# Side-chain replacements in a nanobody designed against an archaeal SUI1 homolog

The target is the protein translation factor SUI1 homolog from Candidatus Bathyarchaeota archaeon.

Target sequence: MAGEEDLTFEDELRHLDRESSHVTVRLALRRFGRPMTLIEVHGVPKNDPSLDKMAHLMKQNLATGGTVKDGVIELQGDFRQRLKPLLVKLGFTDERIEILD

Starting nanobody, numbered sequentially along the chain: EVQLVESGGGLVQPGGSLRLSCAASGRTDNTILMGWYRQAPGKGRELVAGIRVFLGRTGYADSVKGRFTISRDNAKNTLYLQMNSLRPEDTAVYYCAFVVLFVSPGSVSTETYWGQGTLVTVSS

A model of the two together, with the target as the first chain:
Amino acid sequence: MAGEEDLTFEDELRHLDRESSHVTVRLALRRFGRPMTLIEVHGVPKNDPSLDKMAHLMKQNLATGGTVKDGVIELQGDFRQRLKPLLVKLGFTDERIEILD
Amino acid sequence: EVQLVESGGGLVQPGGSLRLSCAASGRTDNTILMGWYRQAPGKGRELVAGIRVFLGRTGYADSVKGRFTISRDNAKNTLYLQMNSLRPEDTAVYYCAFVVLFVSPGSVSTETYWGQGTLVTVSS
Repeated sequence: MAGEEDLTFEDELRHLDRESSHVTVRLALRRFGRPMTLIEVHGVPKNDPSLDKMAHLMKQNLATGGTVKDGVIELQGDFRQRLKPLLVKLGFTDERIEILD
Repeated sequence: EVQLVESGGGLVQPGGSLRLSCAASGRTDNTILMGWYRQAPGKGRELVAGIRVFLGRTGYADSVKGRFTISRDNAKNTLYLQMNSLRPEDTAVYYCAFVVLFVSPGSVSTETYWGQGTLVTVSS
């Protein structure tokens, strides 16, 4: 028996909708070498309200501050290793999440 | 906690239309997916239509494309399914479902909430 019968609602919707957005997560350094994580969602308008919602959820999950500037989510700290679980829950597939060094 | 109440089911002739509603109450702020499932007698539950709240995308089962339209009213916290050109094979109990995201420091999880269902019968 195939294991497809236990698909989550999210997985089943993905089978119905083949389009997936690409997201890039990278590091930037600020004054005194303080790290910032930059998250860019490709293929969405820079003023898309989803970006503010994403930023809010990320700040809660990572217990940090941040903002959205020019369509880029900026988080205080280096969260390249910790963002993937939240991004997956928000609907980005692993192959569409690019973590840059 | 999220509570979902469906309405709008009933008996309709083939070719007719119905509009289902799903009124949501409670902590819906972090809802990430909304949708309608149906279950015909003796069959498994089938996803009919869904909305990815994030980025605003919708999807439909092939069997209902062009006939059904999913939509939402954020002000009323209500999900809709407009069903047109109904066929006898659309006869089923229709359930709405919301997937709610729970976020805390170091933790991300989801929970799925279901309504009790509303019966749609398409018969001459």

Every structure and every effect on binding described here is a computational prediction, not a measurement.

## 1. S104→R

Against the reference, meaning the best design so far and initially the starting nanobody, the S104→R variant ties on predicted affinity. Binder position 104, in CDR3, hydrogen-bonds to target N61 through its backbone, and arginine keeps that bond. A main-chain contact probably asks little of the side chain. Only improvements are carried forward, so serine stays.

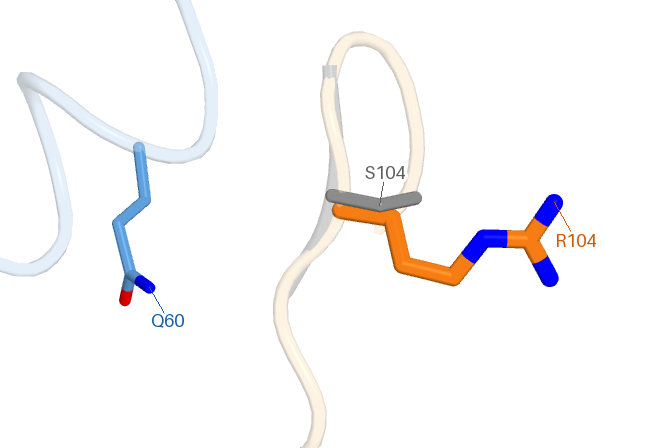
S104→R beside target Q60, with the old side chain in gray, the new one in orange and the target in blue. Each close-up shows one of several predicted models, with close polar atoms joined by dashes; only those that persist from model to model count as bonds in the text.

## 2. F54→A

F54→A is a probable impairment of binding, and a large one. In CDR2, the phenylalanine ring rests against S50, K53, M54 and L90 on the target's helices. Alanine offers only a backbone hydrogen bond to S50, while binder L55 loses its own bond to that residue and binder L101 and V103 part from target L57. A methyl group is presumably too small to cover this largely nonpolar patch.

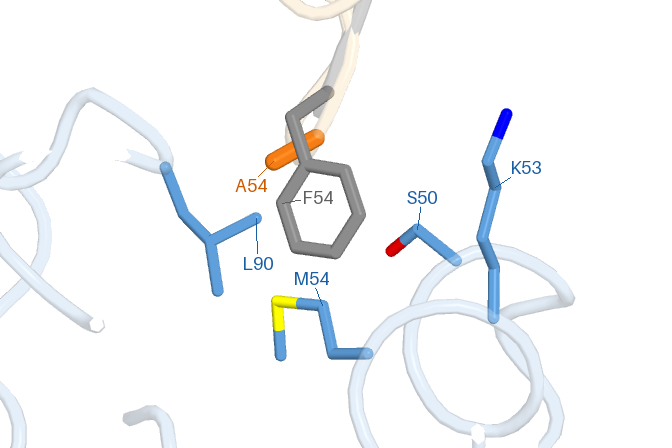
F54→A with target S50, K53, M54 and L90.

## 3. I32→N

With I32→N in place, modelled binding stays level. The CDR1 isoleucine only grazes target K89, whereas asparagine hydrogen-bonds to its backbone. Among other shifts, binder N30 gains a bond to target K53, binder R52 loses its bond to target G91, and binder F54 draws away from target M54. Gains and losses appear to cancel.

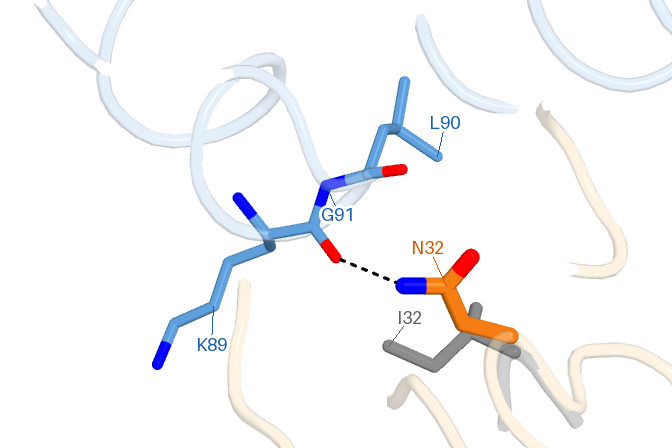
I32→N near target K89, L90 and G91.

## 4. S104→N

S104→N likely makes the binder neither tighter nor looser than the reference. Asparagine preserves the backbone hydrogen bond to target N61, as arginine does. That a neutral amide and a long cation fare alike suggests that the main chain does the work here.

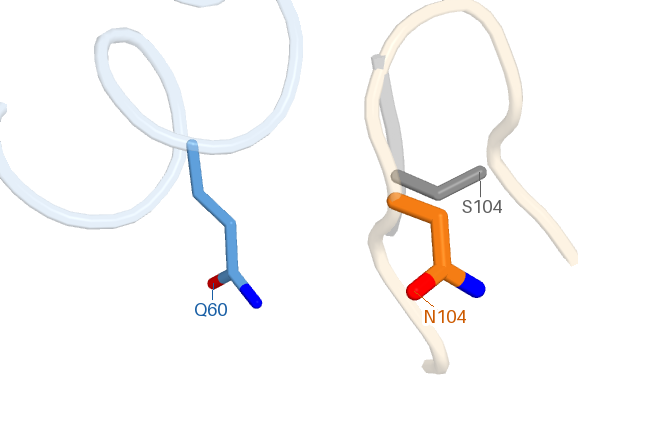
S104→N beside target Q60.

## 5. R52→K

As a result of R52→K, computed affinity is neither gained nor lost. The CDR2 arginine lies against target L13 and bonds to the backbone of G91, but sits near the like charge of R14. Lysine keeps the G91 bond and trades L13 for contact with R14, including a bond to its backbone. Either long, cationic donor seems adequate.

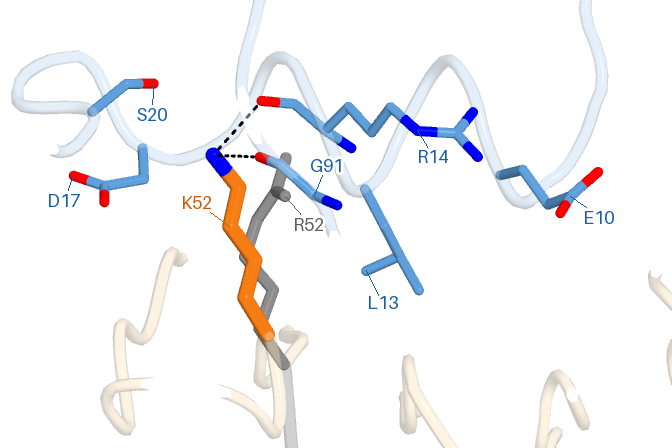
R52→K among target E10, L13, R14, D17, S20 and G91.

## 6. L55→R

The L55→R variant ties with the reference on predicted affinity. In CDR2, leucine contacts target F92 and makes a backbone hydrogen bond to S50. Arginine instead forms a salt bridge with target E19 and a hydrogen bond to S21, a partner that binder R57 loses. The new polar contacts come at the expense of existing ones, which may explain the tie.

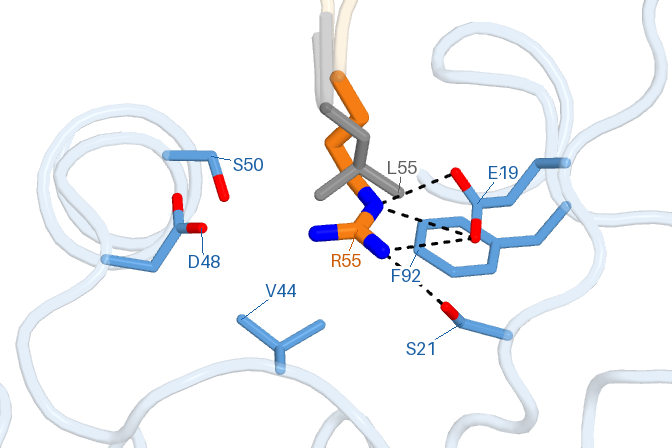
L55→R with target E19, S21, V44, D48, S50 and F92.

## 7. G35→L

For binding, G35→L is a probable wash. The CDR1 glycine scarcely reaches target F9, while leucine settles against the ring. Binder T112 also meets F9, but framework L47 loses it. Since F9 is already well surrounded, the added bulk may merely redistribute its neighbors.

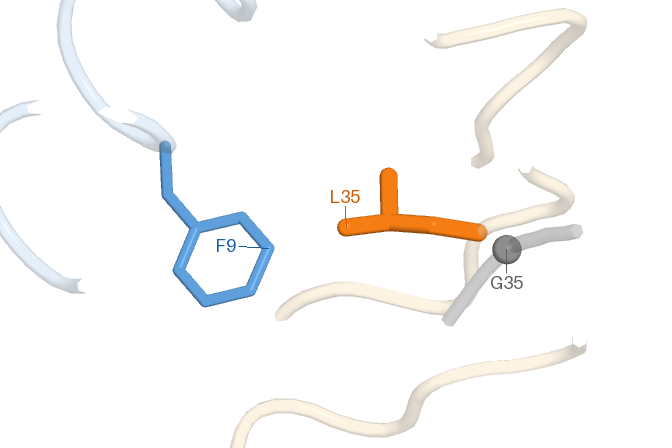
G35→L beside target F9.

## 8. G59→D

With G59→D in place, predicted binding holds steady. The CDR2 glycine has only marginal contact with target L16. Aspartate reaches both L16 and D17, and binder R57 gains a salt bridge to D17. However, the new carboxylate lies close to that of D17, and repulsion plausibly offsets the added contact.

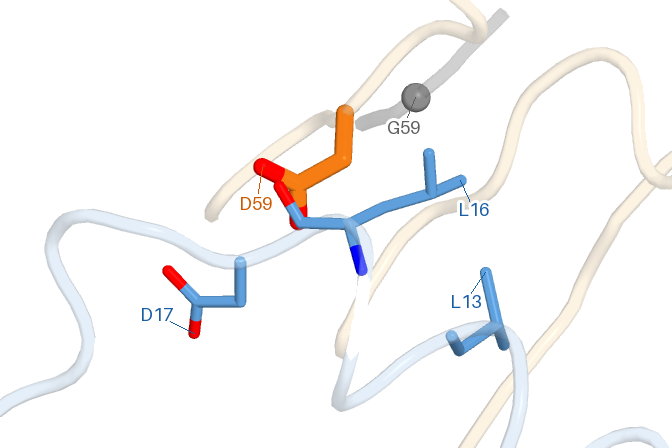
G59→D near target L13, L16 and D17.

## 9. I32→L

I32→L likely leaves the binder no tighter and no looser than the reference. Leucine exchanges a glancing approach to target K89 for nonpolar contact with L90, while binder R52 slips off target L13. With neither asparagine nor leucine changing the outcome, position 32 looks permissive.

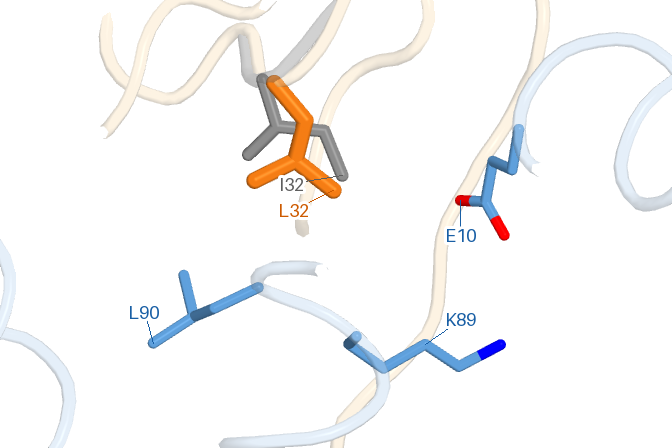
I32→L near target E10, K89 and L90.

## 10. I51→P/F54→L/G106→A

As a result of I51→P/F54→L/G106→A, predicted affinity is lost. In CDR2, proline gives up the isoleucine's faint contact with target L13. Leucine at 54 retains target K53 and L90 but not M54, and meets S50 through a backbone bond.

In CDR3, alanine loses the main-chain bond between G106 and target N61, and binder S107 loses its bond to N61 too. Glycine may permit a loop shape that alanine disfavors, but proline's rigidity or leucine's smaller surface could equally be responsible.

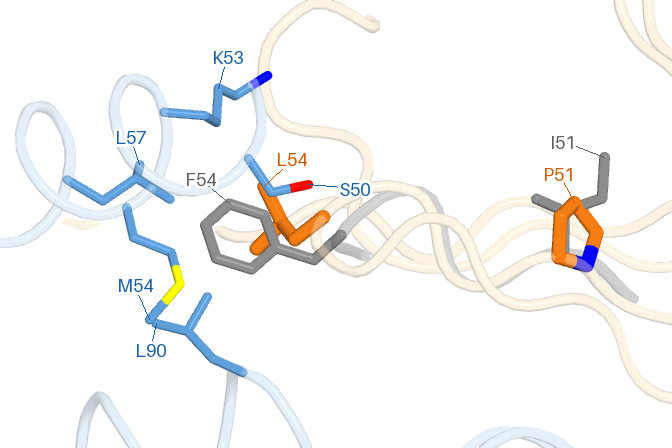
F54→L and I51→P with target S50, K53, M54, L57 and L90.

## 11. R57→I

Against the reference, the R57→I variant ties on computed affinity. The CDR2 arginine lies along target D17 and E19 and hydrogen-bonds to S21, whereas isoleucine touches only D17. The arginine's extra contacts apparently add little, perhaps because water competes well for these polar groups.

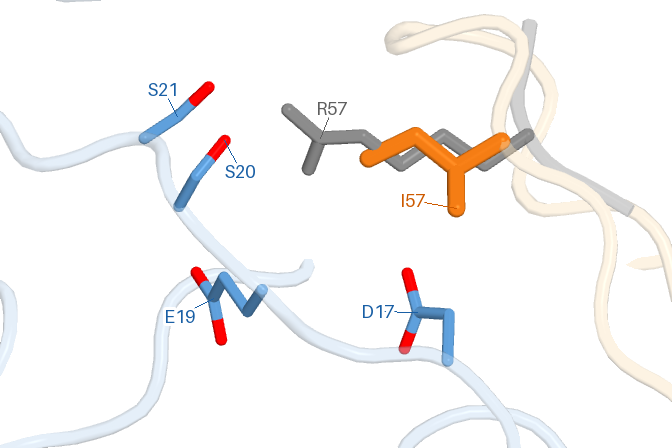
R57→I near target D17, E19, S20 and S21.

## 12. T110→D

T110→D is a probable improvement in binding, and this variant becomes the reference. The CDR3 threonine simply rests against target K89, while aspartate forms a salt bridge with it. Pairing a carboxylate with a lysine already within reach is the likely source of the gain, which comes even though binder L101 loses contact with target L57.

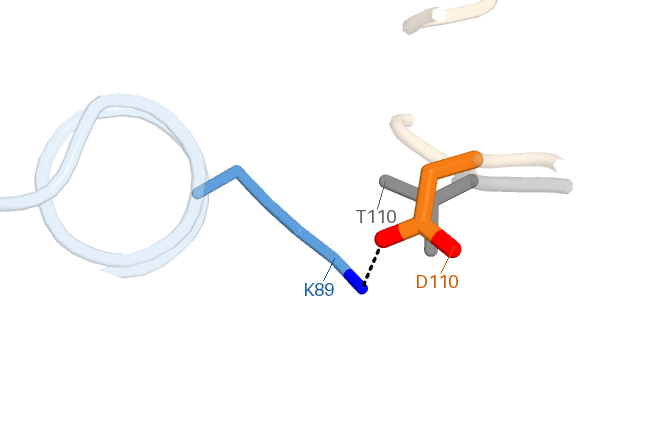
T110→D beside target K89.

## 13. L33→I/V99→A/D110→T

With L33→I/V99→A/D110→T in place, modelled binding stays level. Isoleucine in CDR1 keeps the leucine's contacts with target F9, E10 and L13, and alanine in CDR3 still touches F9. The restored threonine gives up the salt bridge but now hydrogen-bonds to target E10 and K89. Those bonds or the accompanying replacements may compensate, though their effects cannot be separated. The reference keeps D110.

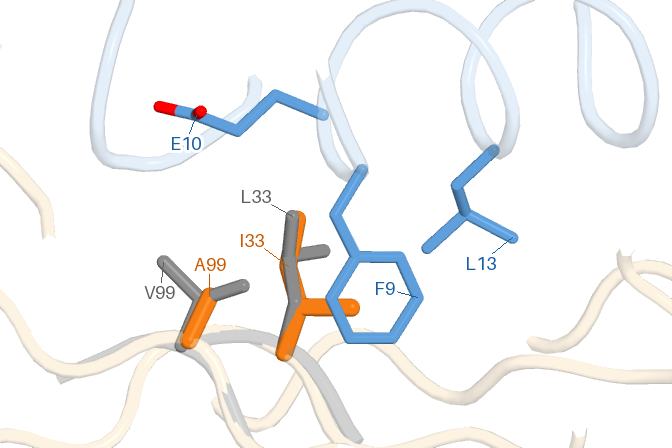
L33→I and V99→A with target F9, E10 and L13.

## 14. V108→L

V108→L likely makes the nanobody a tighter binder than the reference, and it is carried forward with D110. Both CDR3 side chains lie against P85, L86 and K89 on a target helix, so the longer leucine presumably fills the same surface more snugly. Elsewhere, binder R57 gains a salt bridge with target D17, which may also contribute, and binder L33 loses target L13.

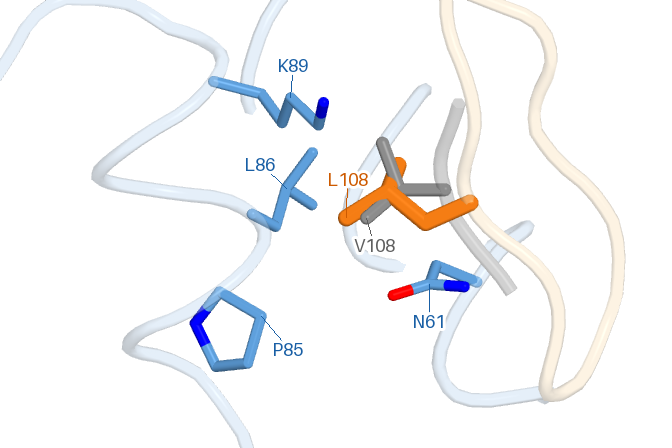
V108→L among target N61, P85, L86 and K89.

## 15. D29→S

As a result of D29→S, expected affinity is neither gained nor lost. Neither residue makes a lasting contact with the target from this CDR1 position, consistent with the removal of the charge mattering little. Binder L55 picks up target G91 without evident benefit, and the reference is unchanged.

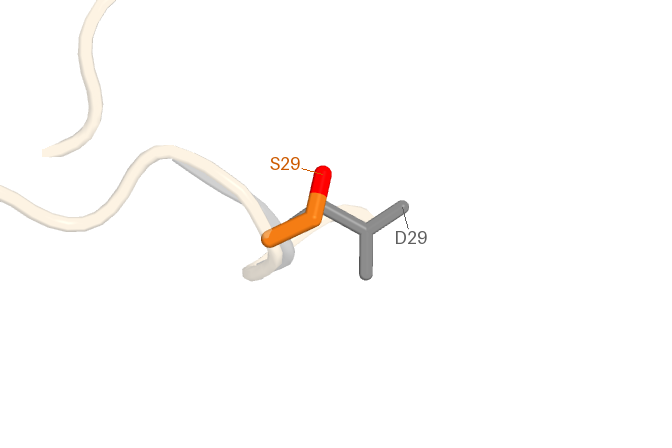
D29→S, with no target residue near enough to be drawn.

## 16. D29→S/F54→M/V99→E

The D29→S/F54→M/V99→E variant wins on predicted affinity and becomes the reference. Binder S29 now makes a backbone hydrogen bond to target K53. Methionine at binder position 54 keeps target K53, M54 and L90 but relinquishes S50 and L57, while neighboring binder L55 gains contact with target V44 and S50. Glutamate at 99 touches target F9, as valine does.

The flexible methionine may let CDR2 settle differently while still covering the nonpolar patch. Yet no single replacement can take the credit: D29→S alone is neutral, and the other two are not tested separately.

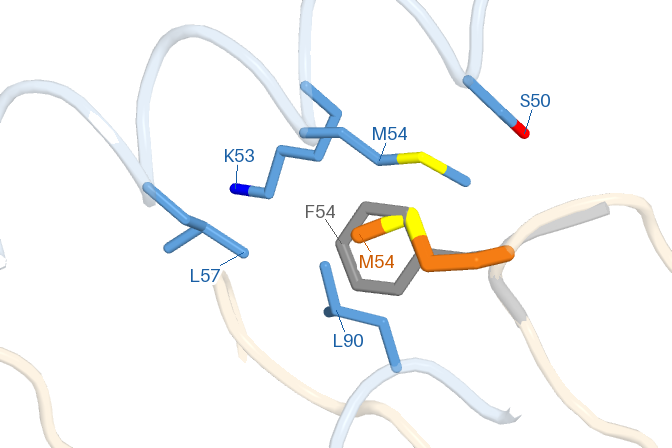
F54→M with target S50, K53, M54, L57 and L90.

## 17. A97→E

A97→E is a probable impairment of binding. At the base of CDR3, both alanine and glutamate contact target F9. With glutamate, however, binder E99 sits near the like charge of target E10, and binder R52 switches its salt bridge from E10 to D17. A larger, charged side chain beside the aromatic ring seems to disturb the surrounding arrangement.

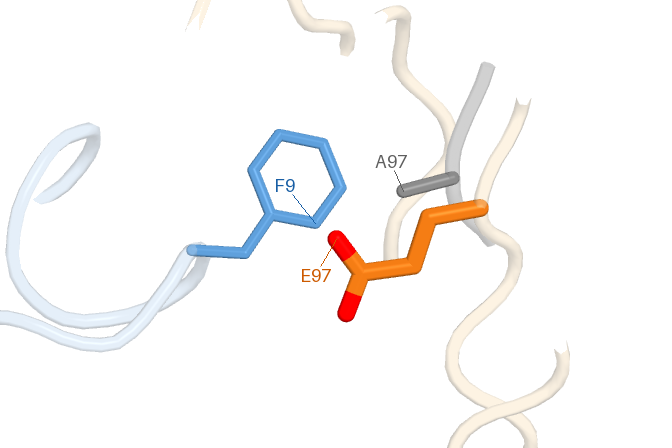
A97→E beside target F9.

## 18. S104→Y

With S104→Y in place, computed binding stays level. The backbone bond to target N61 again survives. Binder L108 exchanges target K89 for N61, and binder P105 loses target A63. Even an aromatic ring is tolerated, supporting the inference that position 104 acts through its main chain.

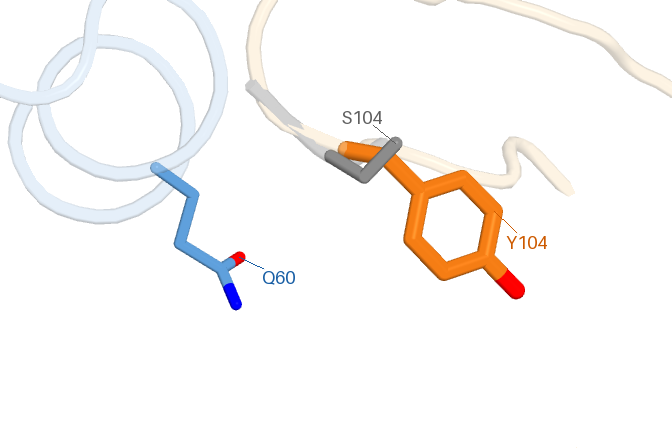
S104→Y beside target Q60.

## 19. A97→Y

A97→Y likely makes the nanobody a far looser binder than the reference. Tyrosine still contacts target F9, but framework Y37 no longer lies against target E12, and binder R52 loses its salt bridge with E10. New contacts from binder R57 to target S21 and from binder D110 to target K89 do not compensate. Since glutamate and tyrosine both fare worse than alanine, crowding around F9 is the simplest inference.

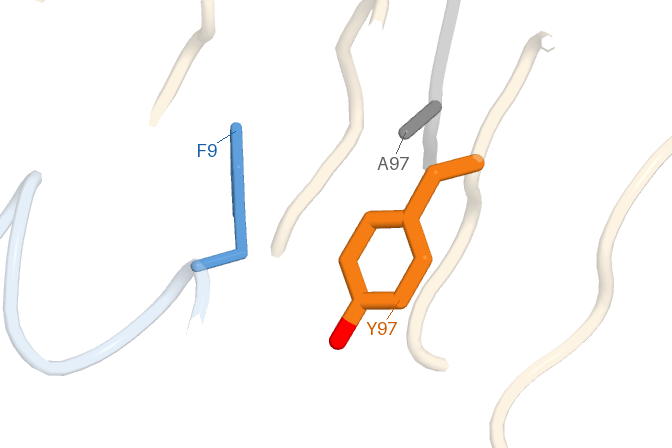
A97→Y beside target F9.

## The resulting design and the target's preferences

The best design overall is variant 16, which carries D29→S/F54→M/V99→E/V108→L/T110→D. It is predicted to bind far better than the starting nanobody, and its interface is modelled with confidence.

Final sequence: EVQLVESGGGLVQPGGSLRLSCAASGRTSNTILMGWYRQAPGKGRELVAGIRVMLGRTGYADSVKGRFTISRDNAKNTLYLQMNSLRPEDTAVYYCAFEVLFVSPGSLSDETYWGQGTLVTVSS

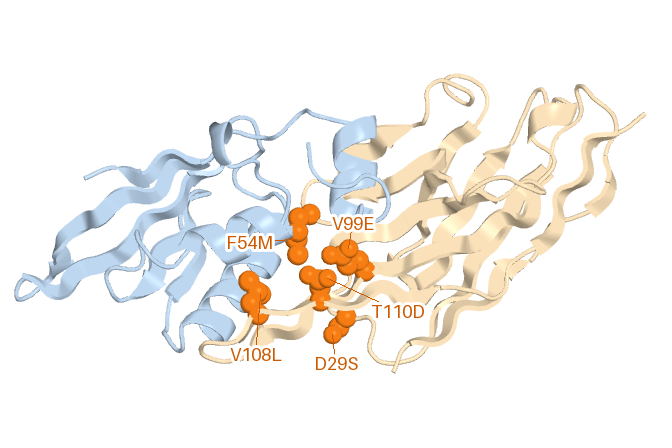
The final complex, with the target in pale blue, the binder in pale orange and side chains that differ from the start as orange spheres.

The predictions favor a binder that encloses target F9 with L33, Y37, L47, A97 and E99, keeping position 97 small. Against target K53, M54 and L90, they favor a sizeable hydrophobic residue at binder position 54, such as methionine or phenylalanine. Along target P85, L86 and K89, the individually supported choices are leucine at binder position 108 for nonpolar contact and aspartate at 110 for charge pairing.

Target N61 is held by the backbone of binder residues 104, 106 and 107. Position 104 accepts varied side chains, while retaining G106 and avoiding proline at 51 are prudent, although that evidence comes from a combined variant. The replacements tried at binder positions 32, 35, 52, 55, 57 and 59 bring no predicted gain. What the predictions most clearly disfavor is shrinking binder position 54 to alanine or placing a larger side chain at 97.